Nanobody mutations against a Bet v I/Major latex protein domain-containing protein

Target sequence: MAGITSDDIEIPSPIPAAKMFKAAVLDADNIIPKTAKHRIDAIDKEKMSLTYSVIDGDILSTFVESVSHELSVVGSPDGGSIYKNKITYNTKLLQAGDANMITNNINGLKEEAVALFKAIEADVLAHPDAY

Starting nanobody (both chains are numbered sequentially): QVQLVESGGGLVQAGGSLRLSCAASRRIRGIVYTAWFRQAPGKEREFVAKISVDGAFTTYGDSVKGRFTISRDKGKNTVYLQMDSLKPEDTAVYYCAARGYGYGTNTPESYQYWGQGTQVTVSS

This is the structural model for those sequences.
């Protein structure tokens, strides 16, 4: 489907919100090697939120013109957190057969975002004193 | 100096099976995916399969789908490639690779860590 669409990711975690935000946002360059470049569009440390855009990488392809993220971390009543990431895609349809490729790319982006969160979570749990 | 070490390659008759292993010398921080690639003589490196760090997501190349299974050991830094119904066309050097965040790419250029490869030869 060509045009602008979005996905919402919400994943509960036992990690307290401030620690999760530090690991996922403030310390991300220290943990995750990057194969794509991002531009920080807005950050609010008090609300534990971040808006960022992908500015370079394989995903910015013939079918995907832009990708942006609205990330936030919210505390849970049990002392953990909820990781939220709204991913907004701008896609284009060049030929009649492109819809499946666009769908597969978008599904891949969602899977990558979940896998990244899980890698960060695992690193925090394995190194509690580092965050 | 993290190393990925492949094992389990060898010579097998068509229709047979092999299981490849990829072990990391230690845990690599920031890894999101581990994958297998292969390269036959005179050809470009081809994506075979990938698995996310928690095992939740797997993807296969079209030429191996239904015949190969990628998996990981619970609690270990080891990824496996079970290769069933092997064909002579599967003959190649098989490489283990690992990468960080890559927005769903299955290209060799997206991978930062590579093993030295293990030869798989399928005879007719």
């Amino acid at each position: 489907m060509a045009g602008i669409t979005s996905d919402d990711i919400e994943i509960p975690s036992p990690i307290p919100a401030a620690k999760m935000f530090k690991a996922a946002v403030l310390d991300a360059d220290n943990i995750i090697p990057k194969t794509a470049k991002h531009r920080i569009d807005a950050i609010d440390k008090e609300k534990m939120s971040l808006t960022y855009s992908v500015i370079d990488g394989d995903i910015l392809s013939t079918f995907v013109e832009s990708v942006s993220h609205e990330l936030s971390v919210v505390g849970s009543p049990d002392g953990g957190s909820i990781y939220k990431n709204k991913i907004t895609y701008n896609t284009k349809l060049l030929q009649a057969g492109d819809a499946n490729m666009i769908t597969n790319n978008i599904n891949g982006l969602k899977e990558e975002a979940v896998a990244l969160f899980k890698a960060i979570e695992a690193d925090v749990l394995a190194h509690p004193d580092a965050y | 100096q993290v190393q990925l070490v492949e094992s389990g390659g060898g010579l097998v008759q068509a229709g047979g099976s092999l299981r490849l292993s990829c072990a990391a010398s230690r845990r690599i921080r920031g890894i999101v995916y581990t994958a297998w690639f292969r390269q036959a003589p005179g050809k470009e490196r081809e994506f075979v399969a990938k698995i996310s760090v928690d095992g939740a997501f797997t993807t296969y190349g079209d030429s191996v789908k239904g015949r190969f299974t990628i998996s990981r050991d619970k609690g270990k830094n080891t990824v496996y490639l079970q290769m069933d119904s092997l064909k002579p066309e599967d003959t190649a050097v098989y490489y283990c690779a690992a990468r960080g965040y890559g927005y769903g790419t299955n290209t060799p250029e997206s991978y930062q860590y590579w093993g030295q490869g293990t030869q798989v030869t399928v005879s007719s």

Nothing here is tested at the bench: the structures and all changes in binding are a model's predictions.

1. R99E+G100R, in CDR3, is predicted to weaken binding. R99 forms a salt bridge with target E112, whereas E99 carries the same charge as that partner and keeps no steady contact. R100 hydrogen-bonds to the backbone of target N30, where glycine only grazed target P33. The nanobody also shifts, adding some packing through CDR1 and CDR2 while its Y101 loses contact with target T35 and H38. The broken salt bridge is a plausible cause, but either mutation could contribute. The starting sequence remains the working design.

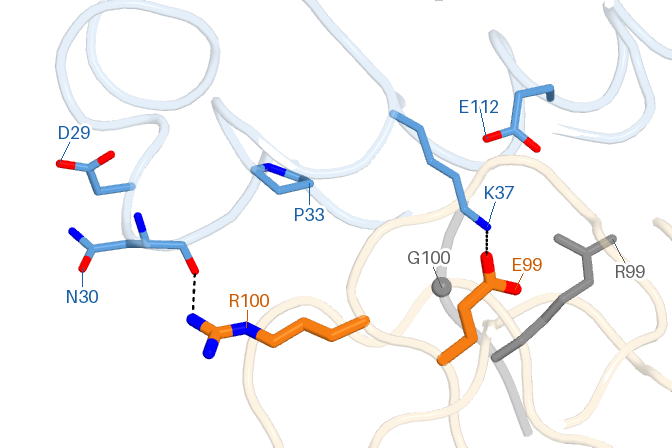
R99E+G100R near target N30, P33 and E112, with old side chains in gray, new ones in orange and target residues in blue. Each close-up shows one of several predicted models, with close polar atoms joined by dashes; the text follows the consensus of the predictions, so the two can differ.

2. Y101F+T105A, also in CDR3, leaves predicted binding about the same. F101 still packs against target E112 and L116, but lacks the tyrosine's contact with target H38 and its backbone hydrogen bonds to target T35. A105 only brushes target D58, on which threonine rested. The lost contacts appear dispensable, and neither mutation is kept.

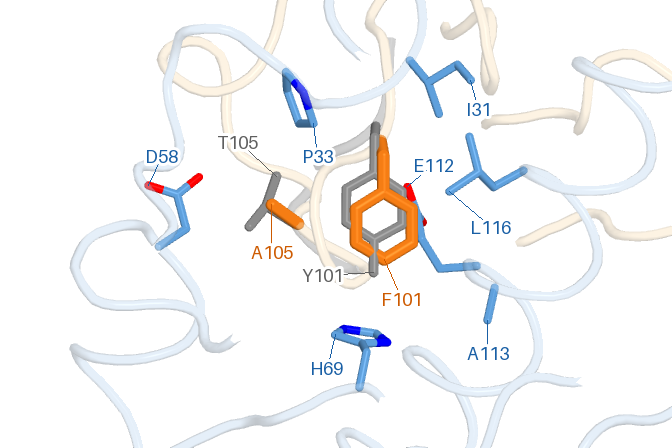
Y101F+T105A with target P33, D58, E112 and L116.

3. Y33R+Y103M gives a large predicted loss, and the model cannot place the mutant reliably. In the working design, CDR1 residue Y33 packs against target E112. Y103, in CDR3, lies among target A36, V54, I59 and L109 and hydrogen-bonds to target H38. Two flat rings give way to flexible chains that may fit less well, though the pair does not show which matters more.

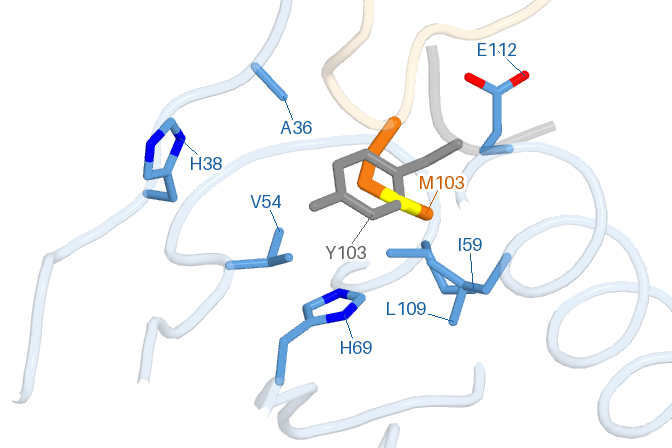
Y103M among target A36, H38, V54, I59 and L109.

4. G30E+F57Y is computed to be strongly unfavorable, with no dependable bound structure. G30, in CDR1, makes a backbone hydrogen bond with target I31, and F57, in CDR2, packs on target E111 and V114. The mutant adds bulk and negative charge at the first site and a hydroxyl at the second. Either could be responsible, and both are dropped.

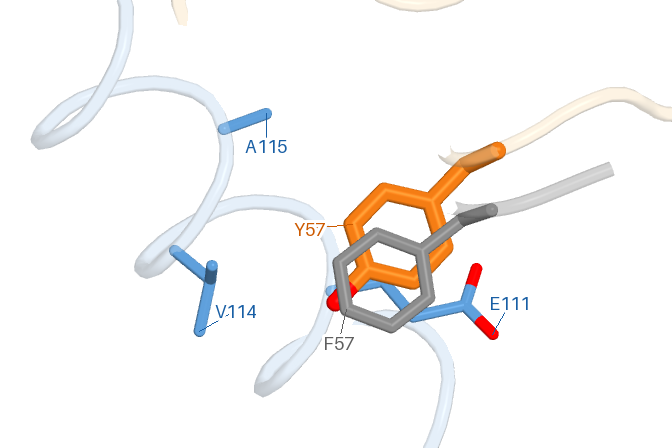
F57Y beside target E111, V114 and A115.

5. R99S alone brings a large predicted loss and leaves the binding mode uncertain. Serine is short and neutral, so it cannot replace the CDR3 arginine's salt bridge to target E112. Both mutants that remove R99 fare worse, which suggests that this pairing anchors the loop. It is unclear why the charge reversal in mutant 1 costs less, although the accompanying G100R may compensate.

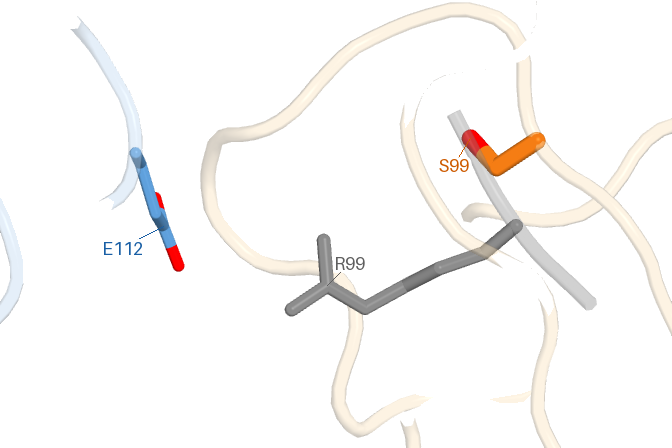
R99S opposite target E112.

6. V53F, in CDR2, is predicted to strengthen binding. Valine packs on target A119, while the longer phenylalanine reaches A122, a turn further along the same helix. The small alanine side chains plausibly leave room for a ring to lie against them. The gain comes even though nanobody Y101 loses its packing on target H38, and Y103 its packing on target L109. V53F enters the working design.

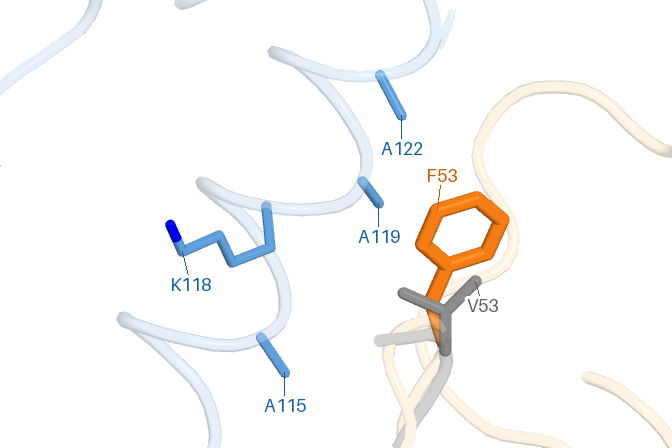
V53F along target A115, K118, A119 and A122.

7. Y103K+Y113H, in CDR3, makes no appreciable difference to predicted binding. Y103 packs on target A36 in the working design, whereas K103 only skims target I59, L109 and E112. H113 loses the tyrosine's faint contact with target P33. Nearby, nanobody Y101 trades a hydrogen bond to target T35 for packing on target K34. The ring at 103 therefore seems replaceable in this setting, but the pair is not carried forward.

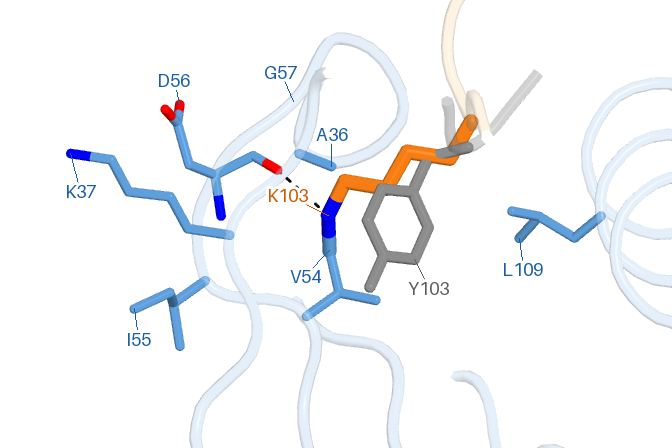
Y103K near target A36, K37, V54 and L109.

8. F57P is predicted to weaken binding sharply, and no trustworthy complex emerges. The CDR2 phenylalanine covers target E111 and V114, a patch that proline is too compact to span. Proline also restricts the backbone and lacks an amide hydrogen, so the loss could reflect a distorted loop as well as missing packing. F57 stays.

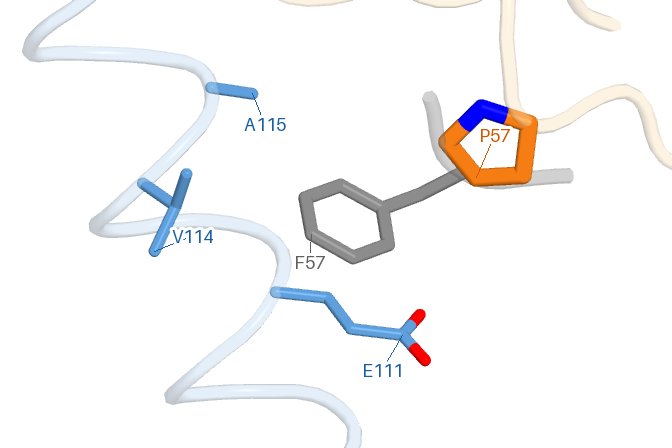
F57P facing target E111, V114 and A115.

9. G30L yields a predicted gain. In the working design, this CDR1 glycine makes only glancing contact with target I31, I32 and P33. Leucine packs against target I31, I120 and D123, and probably helps by filling space between two hydrophobic isoleucines that glycine leaves empty. Nanobody Y101 loses a backbone hydrogen bond to target T35, evidently an affordable cost. The working design now carries G30L+V53F.

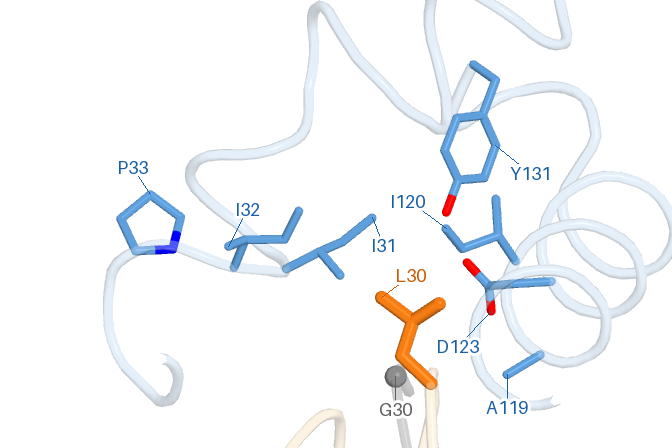
G30L among target I31, P33, I120 and D123.

10. F53A is computed to be roughly neutral. The CDR2 phenylalanine now packs on target A119 and A122, and alanine holds neither contact, while nanobody Y33 gains packing on target A115. After mutant 6, this tolerance is surprising, and the contacts do not fully explain it. With L30 present, the ring may matter less. The working design retains F53.

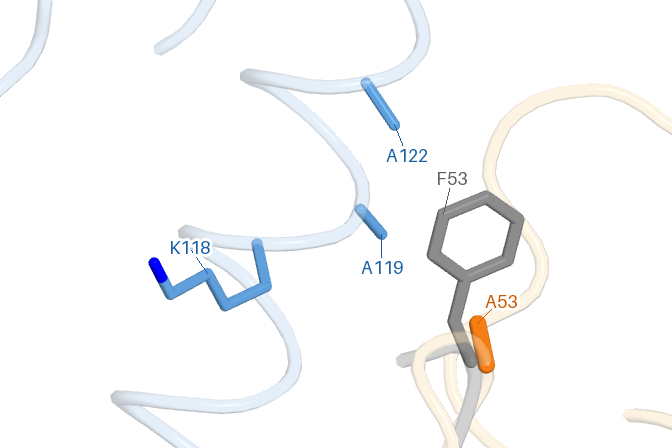
F53A opposite target K118, A119 and A122.

11. T107N+P108A, in CDR3, is computed to be favorable. Neither original residue has a steady contact with the target. N107 makes a hydrogen bond to target D58, a natural match between an amide donor and a carboxylate, while A108 stays out of contact. The new bond could explain the gain, but removing proline may also let the loop settle differently, so neither mutation can take sole credit. Both join the working design.

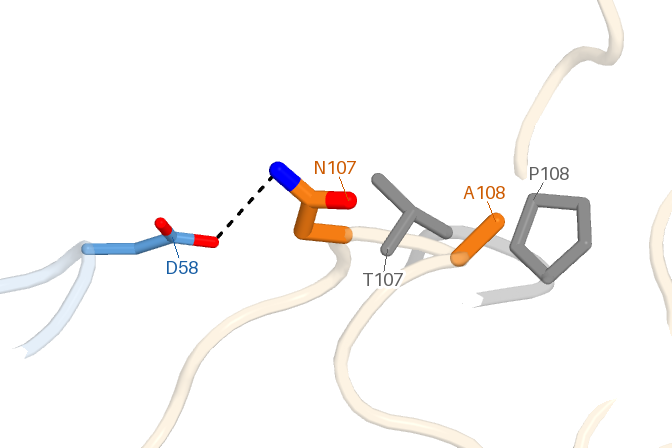
T107N+P108A near target D58.

12. R29L+Y103R produces a large predicted loss, with the nanobody's placement unresolved. R29, in CDR1, forms a salt bridge with target D123 and packs on target H127, and leucine cannot supply that charge. Arginine at 103 replaces a CDR3 ring that contacts target A36, V54, I59 and L109 and hydrogen-bonds to target H38. Because lysine was tolerated there in mutant 7, suspicion leans toward R29L, though this mutant does not isolate it. Neither is kept.

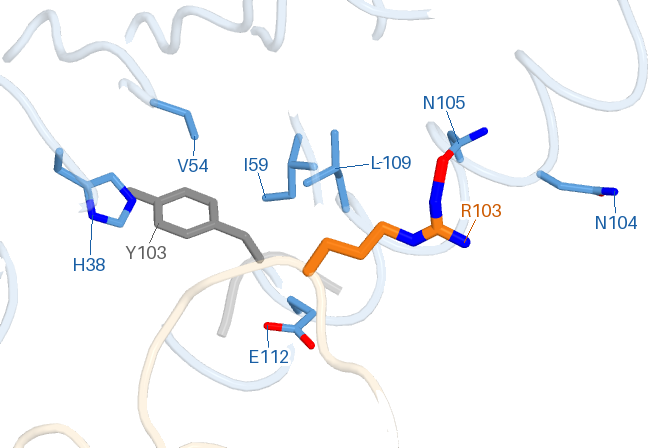
Y103R among target H38, V54, I59, L109 and E112.

13. Y33K+G102H is computed to be highly unfavorable and gives no reliable binding geometry. Both positions meet target E112: Y33 packs on it from CDR1, and G102 hydrogen-bonds to it through the CDR3 backbone. Lysine might seem a good partner for glutamate, but it removes the ring, and histidine may crowd a turn suited to glycine. The two effects cannot be separated, and the working design stands.

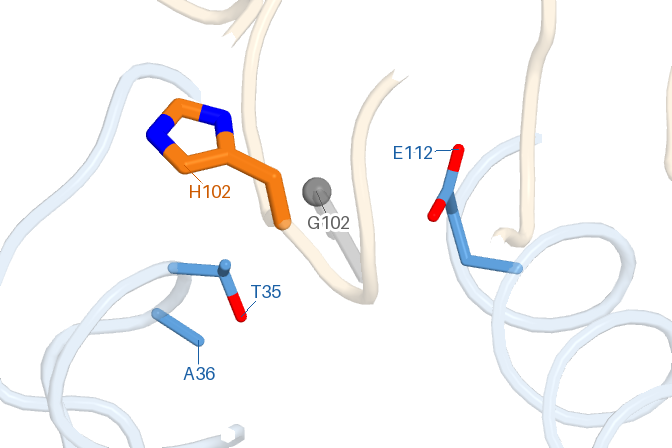
G102H beside target T35, A36 and E112.

14. F57Y, this time alone, leaves predicted binding essentially unchanged and is not adopted. Tyrosine packs on target E111 and V114 just as the CDR2 phenylalanine does, so the ring appears to be what counts. This points to G30E as the likelier problem in mutant 4, although the background has since changed. A glutamate there would probably meet the isoleucines and the like-charged target D123 that L30 contacts.

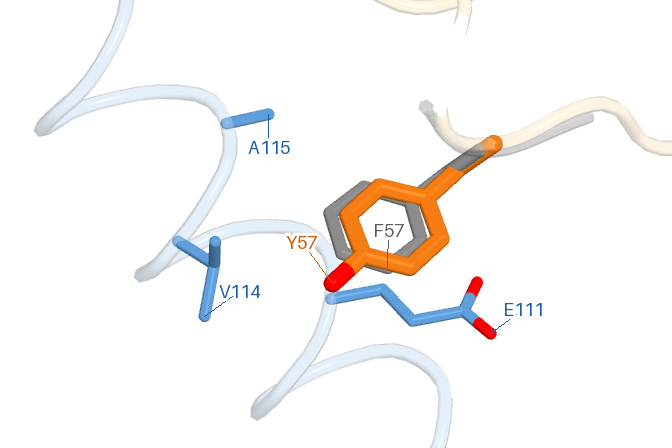
F57Y against target E111, V114 and A115.

15. Y33W is a predicted loss. The CDR1 tyrosine packs on target E112, whereas tryptophan hydrogen-bonds to it and packs on target A115. The cost appears in CDR3: although Y101 regains contact with target H38, Y103 loses its packing on target A36 and its hydrogen bond to H38, and G104 loses its backbone bond to E112. The larger ring seems to disturb the neighboring loop, outweighing its own new contacts. Y33 stays.

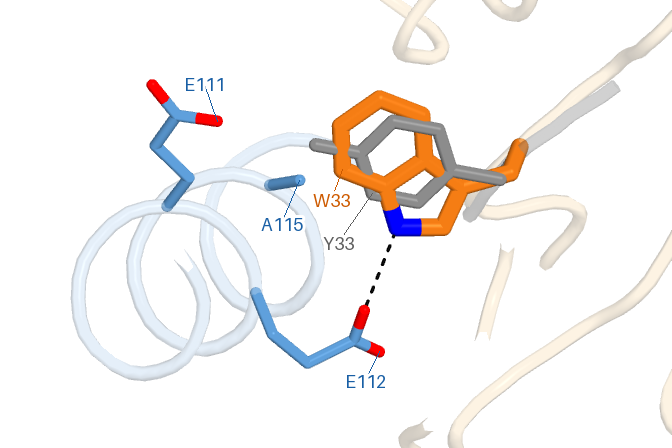
Y33W next to target E111, E112 and A115.

16. Y33F has no clear effect on predicted binding. Phenylalanine preserves the packing on target E112 and adds target A115, without the CDR3 losses seen with tryptophan. The tyrosine hydroxyl thus appears unnecessary, and ring size looks more important at this CDR1 position. The working design is left as it is.

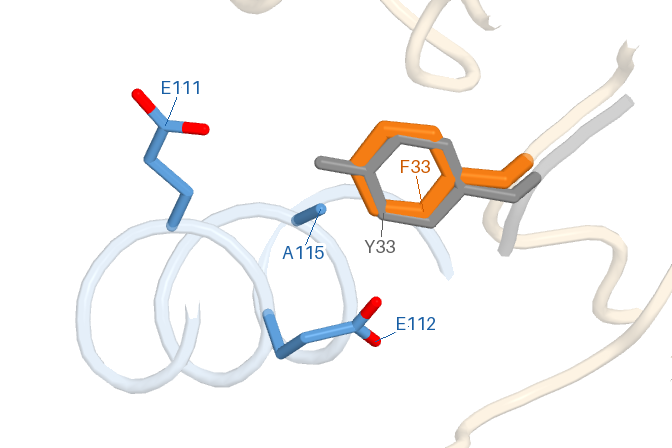
Y33F next to target E111, E112 and A115.

The best design is mutant 11, which carries G30L+V53F+T107N+P108A. It shows a large predicted gain over the starting nanobody, and its interface is modelled with confidence.

Final nanobody: QVQLVESGGGLVQAGGSLRLSCAASRRIRLIVYTAWFRQAPGKEREFVAKISFDGAFTTYGDSVKGRFTISRDKGKNTVYLQMDSLKPEDTAVYYCAARGYGYGTNNAESYQYWGQGTQVTVSS

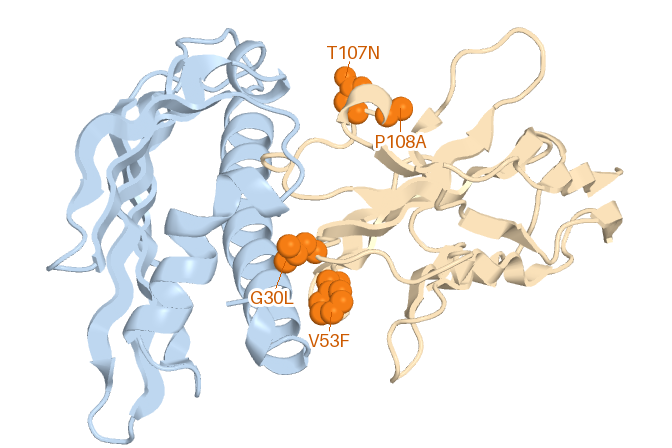
The whole final complex, with the target in pale blue, the nanobody in pale orange and side chains that differ from the start as orange spheres.

The predictions favor a binder that pairs with the acidic residues of the target helix around E111 to D123 and covers the nonpolar surface between them. Target E112 is the center, taking a salt bridge from nanobody R99 and backbone hydrogen bonds from G102 and G104. Nanobody R29 pairs with target D123, though its importance is tested only in a double mutant. Leucine suits nanobody position 30, against target I31 and I120, and either phenylalanine or tyrosine suits 33 and 57. Phenylalanine at 53 helps relative to valine, but alanine later does about as well.

In CDR3, the predictions accept either tyrosine or phenylalanine at 101, against target E112 and L116. Y103 covers a largely hydrophobic patch but is not shown to be essential. N107, bonded to target D58, is favored together with A108.

The clearest changes to avoid are removing R99, placing proline at 57 and enlarging 33 to tryptophan. Glutamate at 30, leucine at 29, basic residues at 33, histidine at 102 and methionine or arginine at 103 also warrant caution, though each appears only in a double mutant with a large predicted loss.